# Tuning an antibody against a bacterial DUF433 protein

The target, a bacterial DUF433 domain-containing protein: MEEMKTNRDDYGPAVATQYAYIAQADGVRGGHAIIAGTRIGVHDVIGLLQNGETVDSVVTQSFPNLTRAQVYECLAYYEDHRGEIDVLVARQMSRETV

The starting antibody Fv: VH: QVQLQESGPGLVKPSETLSLTCTVSGGSIGSSNHLWGWIRQPPGKGLEWIGSIYYGGRTSYNPSLKSRVTISVDTSKNQFSLKMNSMTAADTAVYYCARIDLKGFYSPDPGDGGPTDYWGQGTLVTVSS VL: QSALTQPPSVSGAPGQRVAISCTGSSAKIGEDLGVHWYQQLPRTAPKLLIYGDKNRASGVPDRFSGSQSGTSASLVITGLQPEDEADYFCQSYGPYTKRLVFGTGTKVTVL

The predicted pose of the binder on its target:
């Protein structure tokens, strides 16, 4: 793959994963795992759940255009990629709270 | 075109409660793609976010203000409101209501969610005896 | 609570270029989340200028541009005009805490 530029608007097509709703796309959310067709990172959803939300509150109050299936698949992805997602959650939480 | 307008008293005595209302026109407050926020600016100083509400009732507050702030929504009147207890001279500021646009989160297109795309005119609230 | 760091002021002559930095948020990696920019003319409410780092809001002239690189976001005004004299604020949105964080503000002076 070609070296990524730092320009966030220079993005490529989404690359499918083994998960129905999880994709990655250059220039979208830093190229990290996202819910396909959105700019919502798996780590965005996992961070909400770790910060005391439930699956229900995520889909009714925080990201109401998401489905429960999309959120459950973020949890499945997380179980397979804990180290990756934990780093992203910690970085983002530190930035939001400092 | 969406418009927001603050209303409420311009003068509040120390220790009393500020109560402001924002009336939304030209669009519905009952939108899944938006948050409704309060932001203040002391004279000659920067902008401070106070809190936001989703029309379903979920609130988020600035931690430094959380203990004395309540934001509520009345969808039937297309309005949302701010109450801030225990006002002091340090709370003298222009208070803005605003809309926060979350649509950018739901599309791969460039532009992230969370800009404040519409602002009210602002109302000066002075805390003085 | 926390604020994004901006220089207190910048200045330029008409026709020149000025740049305003914004640090302490999503700029750490440069790809995570966008930064939004507001113009506040004297005695007026702020107005959305740039969203998601570089996307101009409706009616904003193309002499205003934004970018994110490395550890910071930047707003650039080229062809500086007298009406550009205003305060400029950056802003981020935190999806975990649902907090808005504004920058400290930069006064642009046209000489």
């Amino acid at each position: 793959m070609e070296e990524m530029k730092t320009n966030r608007d220079d993005y490529g097509p989404a690359v499918a994963t083994q998960y129905a709703y999880i994709a990655q796309a250059d220039g979208v959310r830093g190229g990290h795992a996202i819910i396909a067709g959105t700019r919502i990172g798996v780590h965005d959803v996992i961070g909400l759940l770790q910060n005391g939300e439930t699956v229900d509150s995520v889909v009714t109050q925080s990201f109401p255009n998401l489905t429960r299936a999309q959120v459950y698949e973020c949890l499945a992805y997380y179980e397979d990629h804990r180290g990756e997602i934990d780093v992203l959650v910690a970085r983002q939480m530190s930035r939001e709270t400092v | 075109q969406v418009q927001l307008q603050e209303s409420g008293p311009g003068l509040v005595k120390p220790s009393e409660t500020l109560s402001l209302t924002c009336t939304v026109s030209g669009g519905s407050i009952g939108s899944s793609n938006h948050l409704w926020g309060w932001i203040r600016q002391p004279p000659g100083k920067g902008l401070e976010w106070i809190g936001s509400i989703y029309y379903g009732g979920r609130t988020s507050y600035n931690p430094s203000l959380k203990s004395r702030v309540t934001i509520s929504v009345d969808t039937s009147k297309n309005q949302f409101s701010l109450k801030m207890n225990s006002m002091t001279a340090a709370d003298t500021a222009v208070y803005y209501c605003a809309r926060i646009d979350l649509k950018g989160f739901y599309s791969p297109d460039p532009g992230d969610g969370g800009p404040t795309d519409y602002w009210g005119q602002g109302t000066l609230v002075t805390v003085s005896s | 609570q926390s604020a994004l760091t901006q220089p207190p002021s910048v200045s330029g002559a008409p026709g020149q270029r000025v740049a305003i930095s914004c640090t302490g948020s999503s700029a750490k990696i440069g790809e995570d989340l966008g930064v939004h920019w507001y113009q506040q003319l004297p005695r007026t409410a702020p107005k959305l200028l740039i969203y998601g780092d570089k996307n101009r809001a409706s009616g904003v002239p193309d002499r205003f541009s934004g970018s994110q690189s490395g550890t910071s976001a930047s707003l650039v005004i080229t062809g500086l005009q007298p009406e550009d004299e205003a305060d400029y604020f950056c802003q981020s949105y935190g999806p975990y805490t649902k907090r808005l964080v504004f920058g400290t503000g930069t006064k642009v002076t046209v000489l």

The site combines helical residues, including Asp44, Gln61 and Glu96, with loop residues such as Arg39, Glu53 and Phe63. Heavy- and light-chain residues carry the prefixes H: and L:, while target residues have none. Numbering is sequential along each chain.

At the start, CDR-L3 lies against the helices and CDR-H3 against Phe63 and Asn65. Every structure and binding effect here is computed, not measured. Each variant is compared with the reference, the best design so far.

## 1. What does H:D109P do in CDR-H3?

The variant is predicted to bind more weakly. Both aspartate and proline only graze Arg39, but the antibody shifts, and L:Asp32 loses its salt bridge to Arg95. Proline may constrain the loop unfavorably.

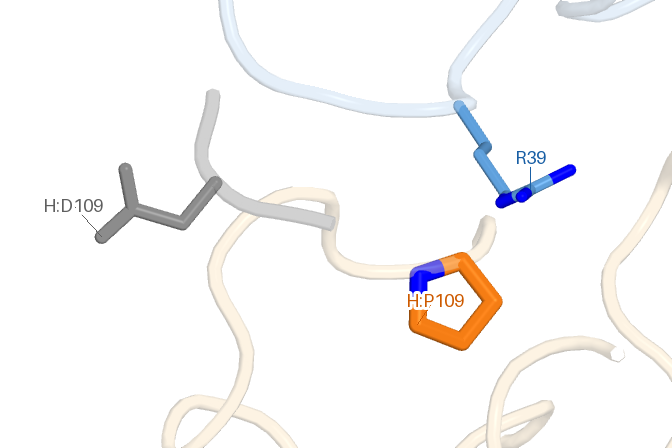
H:D109P near Arg39, with the old binder laid onto the new pose, the old side chain gray, the new one orange and the target blue. The close-ups each come from a single predicted structure, whose polar contacts are dashed; the description keeps to bonds found in a majority of the models.

## 2. How does H:Y106S + H:D109W + L:K98Y fare?

Predicted binding is far weaker. The swaps remove the CDR-H3 ring resting on Phe63 and Asn65, add bulk near Arg39, and take away the CDR-L3 charge paired with Glu53. No reliable pose emerges, so their effects cannot be separated.

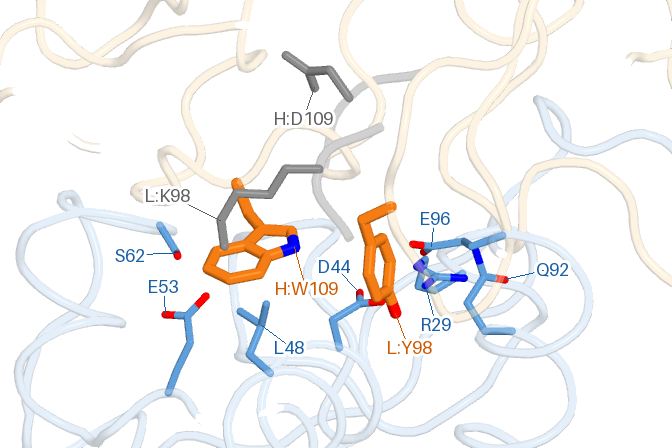
L:K98Y and H:D109W laid onto the earlier pose, with Arg29, Asp44, Glu53 and Ser62.

## 3. What comes of H:G30S + H:R58L + L:E31D?

This variant is predicted to bind more tightly and becomes the reference. In CDR-H2, H:Leu58 gives up arginine's salt bridge to Glu53 but packs on Gln61 and hydrogen-bonds to it through its backbone. In CDR-L1, L:Asp31 pairs with Arg95, where glutamate only brushed Arg29 and Gly30. H:Ser30, like the glycine before it, makes no lasting contact. No single swap can claim the gain.

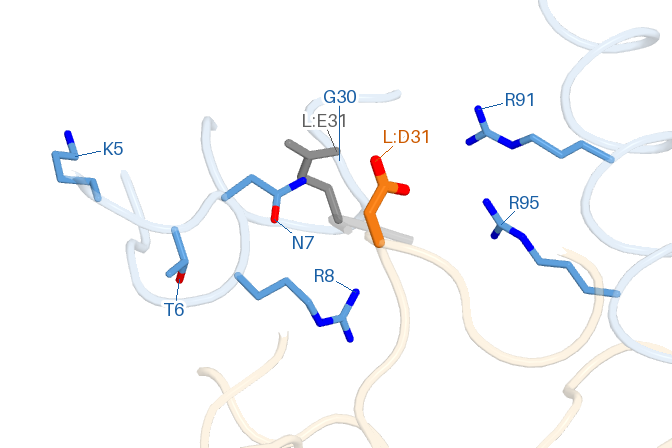
L:E31D with Arg8, Gly30, Arg91 and Arg95.

## 4. What happens with the isomer swap H:L58I?

It is predicted to bind more weakly. Isoleucine still packs on Gln61, but the backbone hydrogen bond disappears. Branching closer to the main chain may make that bond harder to form.

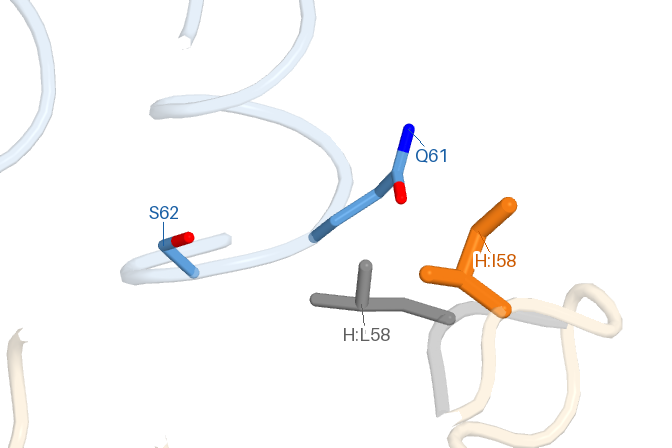
H:L58I beside Gln61 and Ser62.

## 5. Where does H:N33D + L:L33F + L:T97S lead?

Modelled binding weakens. H:Asp33 in CDR-H1 keeps the hydrogen bond to Asn65, and L:Phe33 in CDR-L1 extends leucine's packing from Arg29 to Arg39 and Asp44. In CDR-L3, L:Ser97 keeps threonine's hydrogen bonds to Glu96 without its packing. Bonds to Arg8 vanish elsewhere, which may offset the larger ring's added contact.

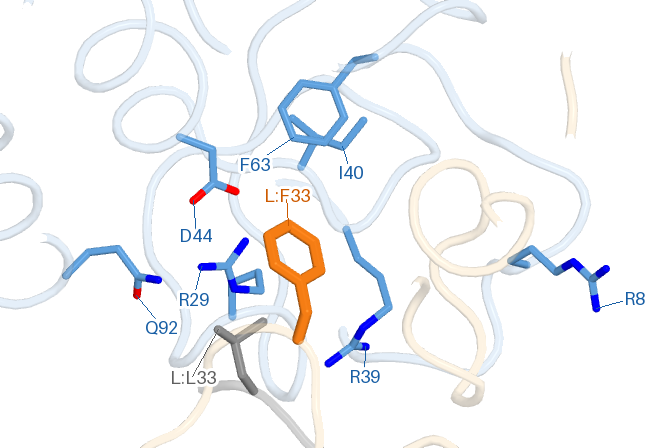
L:L33F among Arg29, Arg39 and Asp44.

## 6. What about L:D32Y + L:L33Q + L:T97Q?

The variant is predicted to bind far more weakly and has no dependable pose. In the reference, L:Asp32 forms salt bridges with Arg29 and Arg95, L:Leu33 packs on Arg29, and L:Thr97 bonds to Glu96. Removing an acid from between arginines is one plausible cost.

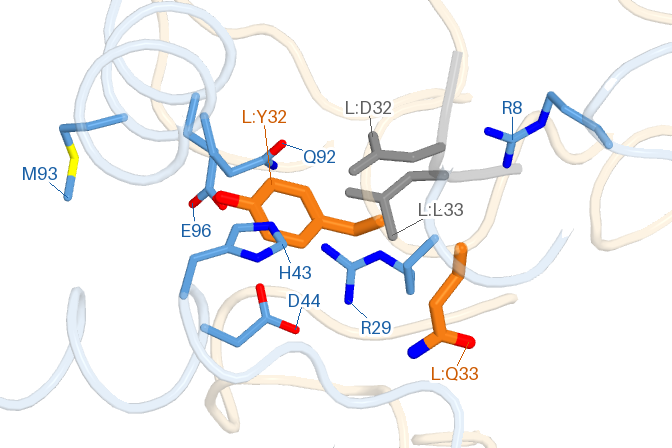
L:D32Y and L:L33Q laid onto the earlier pose, with Arg8, Arg29, Asp44 and Glu96.

## 7. What is the effect of H:S107G + L:G30K + L:D31A?

Binding is predicted to be much weaker. H:Gly107 gains a backbone hydrogen bond to Arg39 and L:Lys30 packs on Arg95, both at positions that hardly touched the target. L:Ala31, however, loses the Arg95 salt bridge. The pose moves and CDR-H1 lets go of Asn65. A more positive CDR-L1 probably suits this arginine-rich patch poorly.

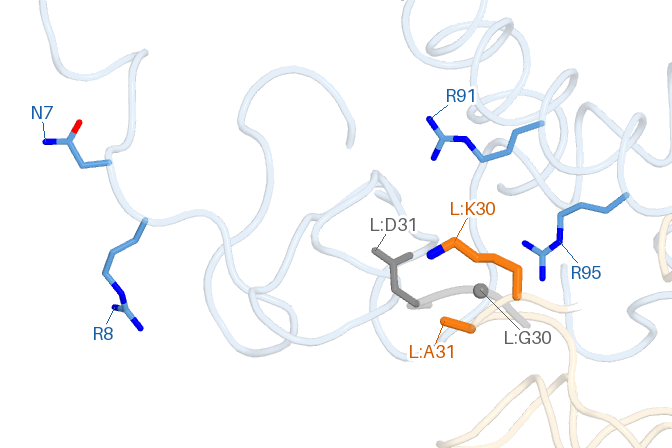
L:D31A and L:G30K near Arg8, Arg91 and Arg95.

## 8. How does H:Y54R + L:D31N + L:T97G turn out?

It is predicted to bind far more weakly. The swaps remove the CDR-H2 ring lying on Gln61 and Pro64, the charge facing Arg95, and the hydroxyl bonded to Glu96. Without a trustworthy pose, it is unclear which matters most.

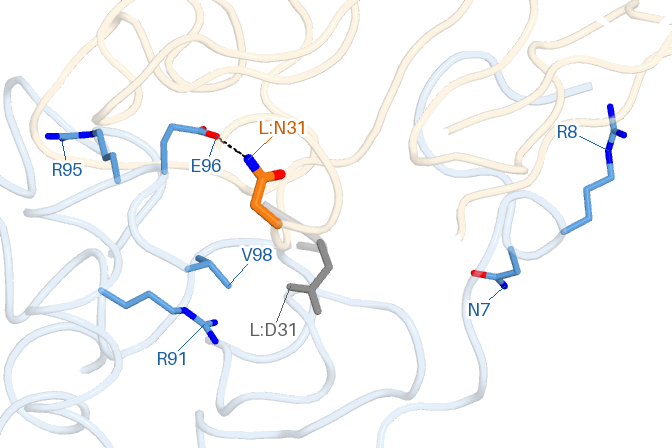
L:D31N with Arg8, Arg91 and Arg95.

## 9. What does H:F105L + L:P95V + L:T97S change?

Predicted binding tightens, making this the new reference. H:Leu105 preserves phenylalanine's packing on Ile40 and Phe63 and its backbone bond with Arg39. Where proline made only glancing contact, L:Val95 packs on Asp44 and Phe63 and adds a backbone hydrogen bond to Glu96. L:Ser97 keeps its Glu96 bonds but sheds the packing.

Valine has a backbone NH that proline lacks, making it a plausible contributor, though it is not tested alone.

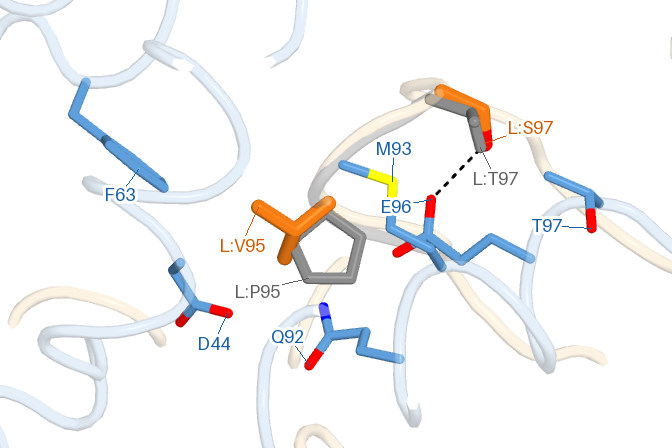
L:P95V and L:T97S with Asp44, Phe63 and Glu96.

## 10. What follows from H:Y54D + H:Y106S + L:D31N?

The variant is predicted to bind about as tightly as the reference, which stays. H:Asp54 leaves Gln61 and Pro64, and H:Ser106 retains only Phe63 from tyrosine's broad footprint. L:Asn31 trades the Arg95 salt bridge for hydrogen bonds to Arg29 and Gly30. In the shifted pose, H:Leu102 reaches Pro64 and H:Lys103 reaches Asn65, perhaps compensating.

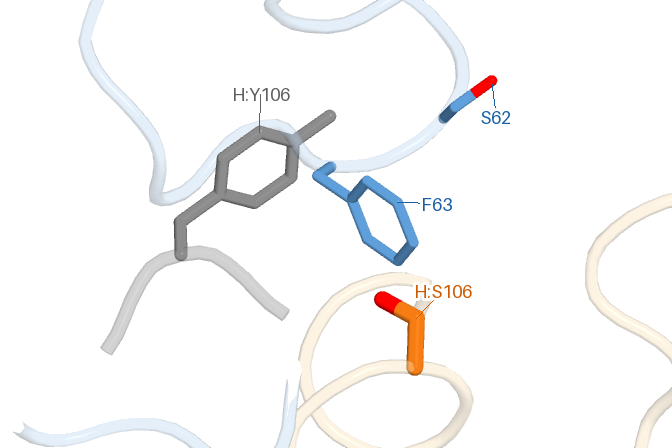
H:Y106S with Ser62 and Phe63, the old binder laid onto the new pose.

## 11. What does H:Y55P do in CDR-H2?

It is predicted to bind more tightly and is carried forward. Tyrosine had no steady contact, and proline merely skims Thr60 and Gln61, so the effect is probably indirect. CDR-H1 releases Pro64 and Asn65 while CDR-H3 takes over: H:Leu102 packs on Pro64, H:Tyr106 bonds to Asn65, and H:Ser107 bonds to the Arg39 backbone.

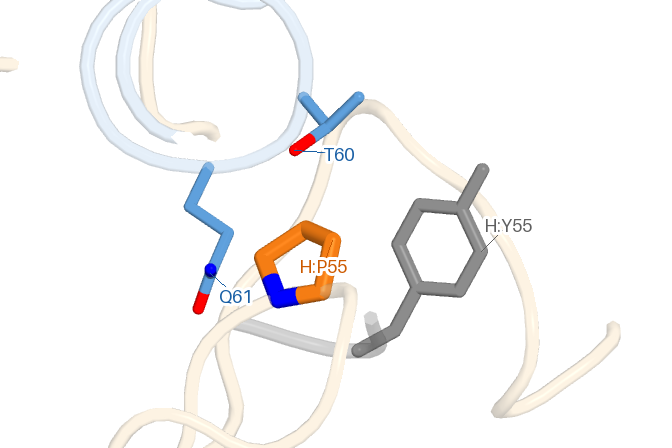
H:Y55P beside Thr60 and Gln61.

## 12. How does H:D112V play out in CDR-H3?

Modelled binding is weaker. Aspartate had no stable partner here, and valine scarcely reaches Arg39. Yet the pose shifts and the newly gained CDR-H3 contacts disappear, suggesting that this residue helps shape the loop.

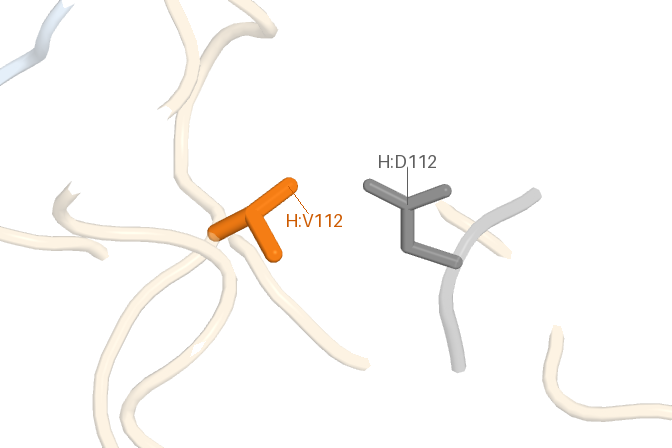
H:D112V, the old binder laid onto the new pose, with no target residue close enough to draw.

## 13. What happens with L:D31Y in CDR-L1?

Predicted binding is essentially unchanged, and the reference stays. Aspartate's backbone bond to Arg29 and its salt bridge, by now with Arg91, give way to ring packing on Arg29 and Gly30. Packing can apparently stand in for charge here.

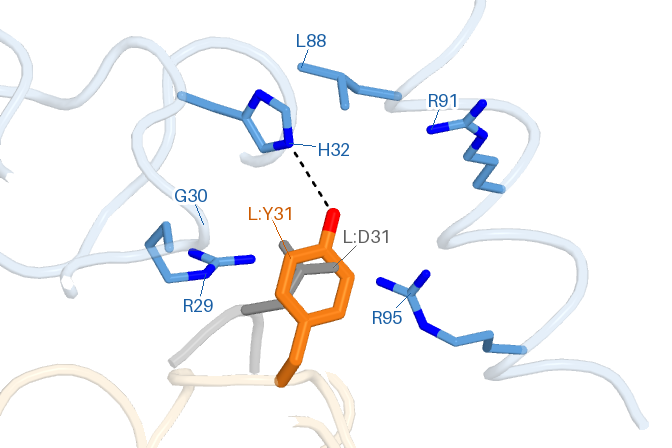
L:D31Y with Arg29, Gly30 and Arg91.

## 14. What is the result of L:Y96W in CDR-L3?

The variant is predicted to bind far more weakly. Tryptophan covers much the same helical surface, from Asp44 and Leu48 to Met93 and Glu96, but hydrogen-bonds to the backbone of Asp44 instead of His43. H:Ser107 loses its Arg39 bond, and L:Asp32 ends up near the like-charged Glu96. The pocket seems to favor tyrosine's size and hydroxyl.

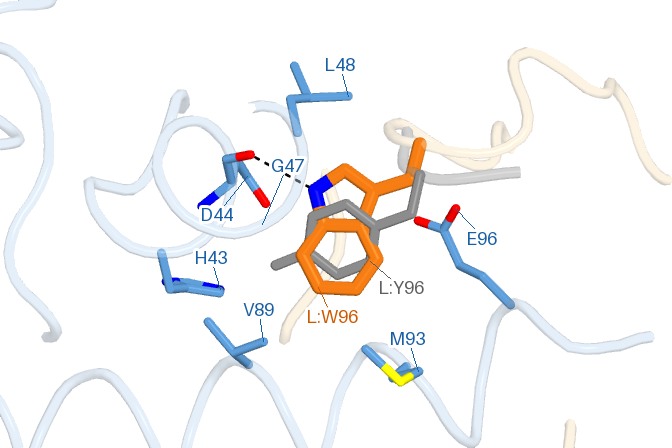
L:Y96W among His43, Asp44, Leu48, Met93 and Glu96.

## 15. How does L:K98M fare in CDR-L3?

Predicted binding falls sharply. Lysine forms a salt bridge with Glu53 and a hydrogen bond with Ser62, whereas methionine, similarly long but uncharged, holds neither. The pose also moves, breaking CDR-H3 contacts. The charged tip appears to anchor the interface.

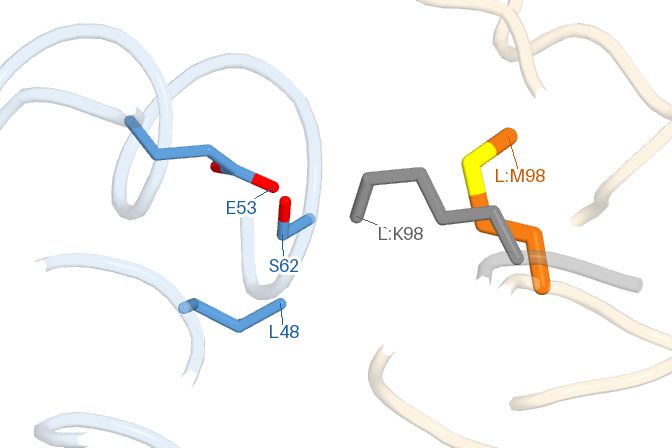
L:K98M with Leu48, Glu53 and Ser62.

## 16. What comes of H:S107R + L:G30R + L:L33R?

This variant is predicted to bind much more weakly. H:Arg107 bonds to the Arg39 backbone through its own backbone, replacing serine's side-chain bond. L:Arg30 gains a backbone bond to Arg95. L:Arg33 pairs with Asp44 but puts positive charge beside Arg29, where leucine packed. Repulsion may contribute to the shifted pose and the loss.

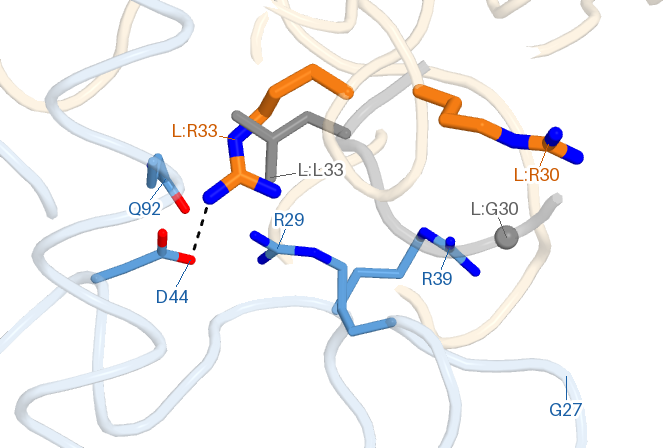
L:L33R and L:G30R with Arg29, Arg39 and Asp44.

## 17. Where does H:L102F + H:Y106L + L:S26T lead?

Binding is predicted to weaken. H:Phe102 spreads from Pro64 onto Ser62 and Phe63, but H:Leu106 keeps only Phe63, losing tyrosine's Ile40 packing and Asn65 bond. In CDR-L1, L:Thr26 loses serine's faint contact with Arg95. Hydrogen bonds from H:Leu58 and H:Ser107 also disappear, and the added packing seems not to cover these losses.

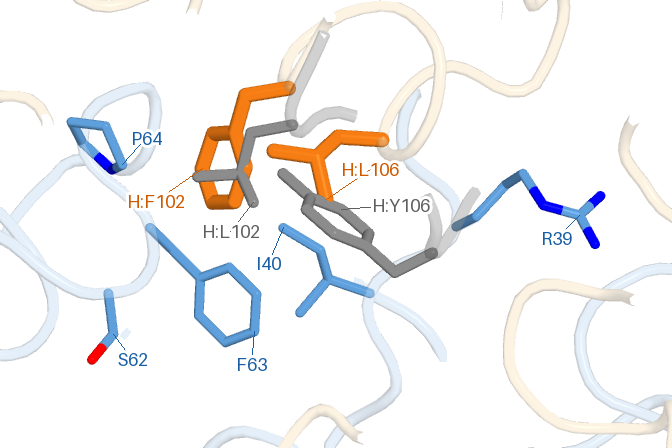
H:Y106L and H:L102F with Ile40, Phe63 and Pro64, the old binder laid onto the new pose.

## 18. What does L:V95F do in CDR-L3?

It is predicted to bind far more weakly. Phenylalanine keeps valine's packing on Asp44, Leu48 and Phe63 and its backbone bond to Glu96. But the antibody shifts and CDR-H3 loses contacts with Arg39, Pro64 and Asn65, so the ring is probably too bulky.

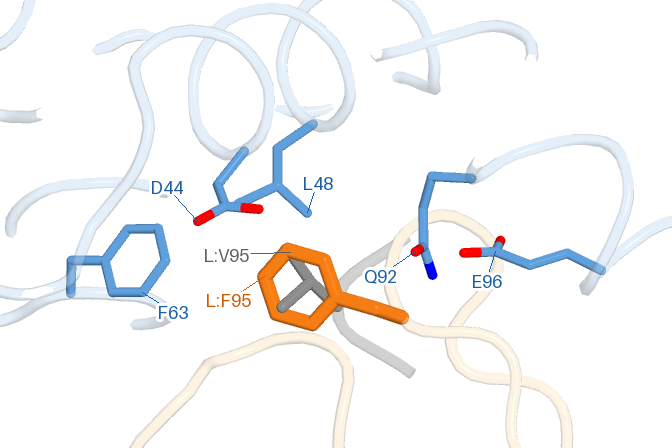
L:V95F among Asp44, Leu48, Phe63 and Glu96.

## What does this target want?

The best design is variant 11, carrying H:G30S + H:Y55P + H:R58L + H:F105L + L:E31D + L:P95V + L:T97S. It is predicted to bind far more tightly than the starting antibody, with a confidently modelled interface.

Its sequence: VH: QVQLQESGPGLVKPSETLSLTCTVSGGSISSSNHLWGWIRQPPGKGLEWIGSIYPGGLTSYNPSLKSRVTISVDTSKNQFSLKMNSMTAADTAVYYCARIDLKGLYSPDPGDGGPTDYWGQGTLVTVSS VL: QSALTQPPSVSGAPGQRVAISCTGSSAKIGDDLGVHWYQQLPRTAPKLLIYGDKNRASGVPDRFSGSQSGTSASLVITGLQPEDEADYFCQSYGVYSKRLVFGTGTKVTVL

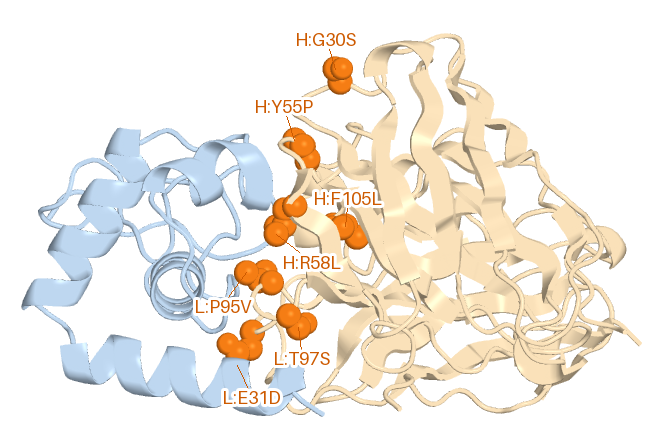
The final complex, with the target pale blue, the binder pale orange and side chains that differ from the start as orange spheres.

The predictions favor a precisely fitted CDR-L3: compact, hydrophobic L:Val95 against Asp44, Leu48 and Phe63, L:Tyr96 reaching the His43 backbone, and positive L:Lys98 at Glu53. Between them, a small hydroxyl side chain at L:97 bonds to Glu96.

On the heavy chain, they favor proline at H:55, leucine over isoleucine at H:58, and a CDR-H3 that holds Arg39, Ile40 and the stretch from Phe63 to Asn65. H:Tyr106 contributes there, although one variant tolerates its loss. CDR-L1 faces arginines and does well with L:Asp32, L:Leu33 and either aspartate or tyrosine at L:31.

The predictions argue against larger side chains at L:95 and L:96, neutralizing L:98 and, on evidence from combined swaps, adding positive charge to CDR-L1. They also favor keeping H:Asp109 and H:Asp112, which make little direct contact but seem to support the pose.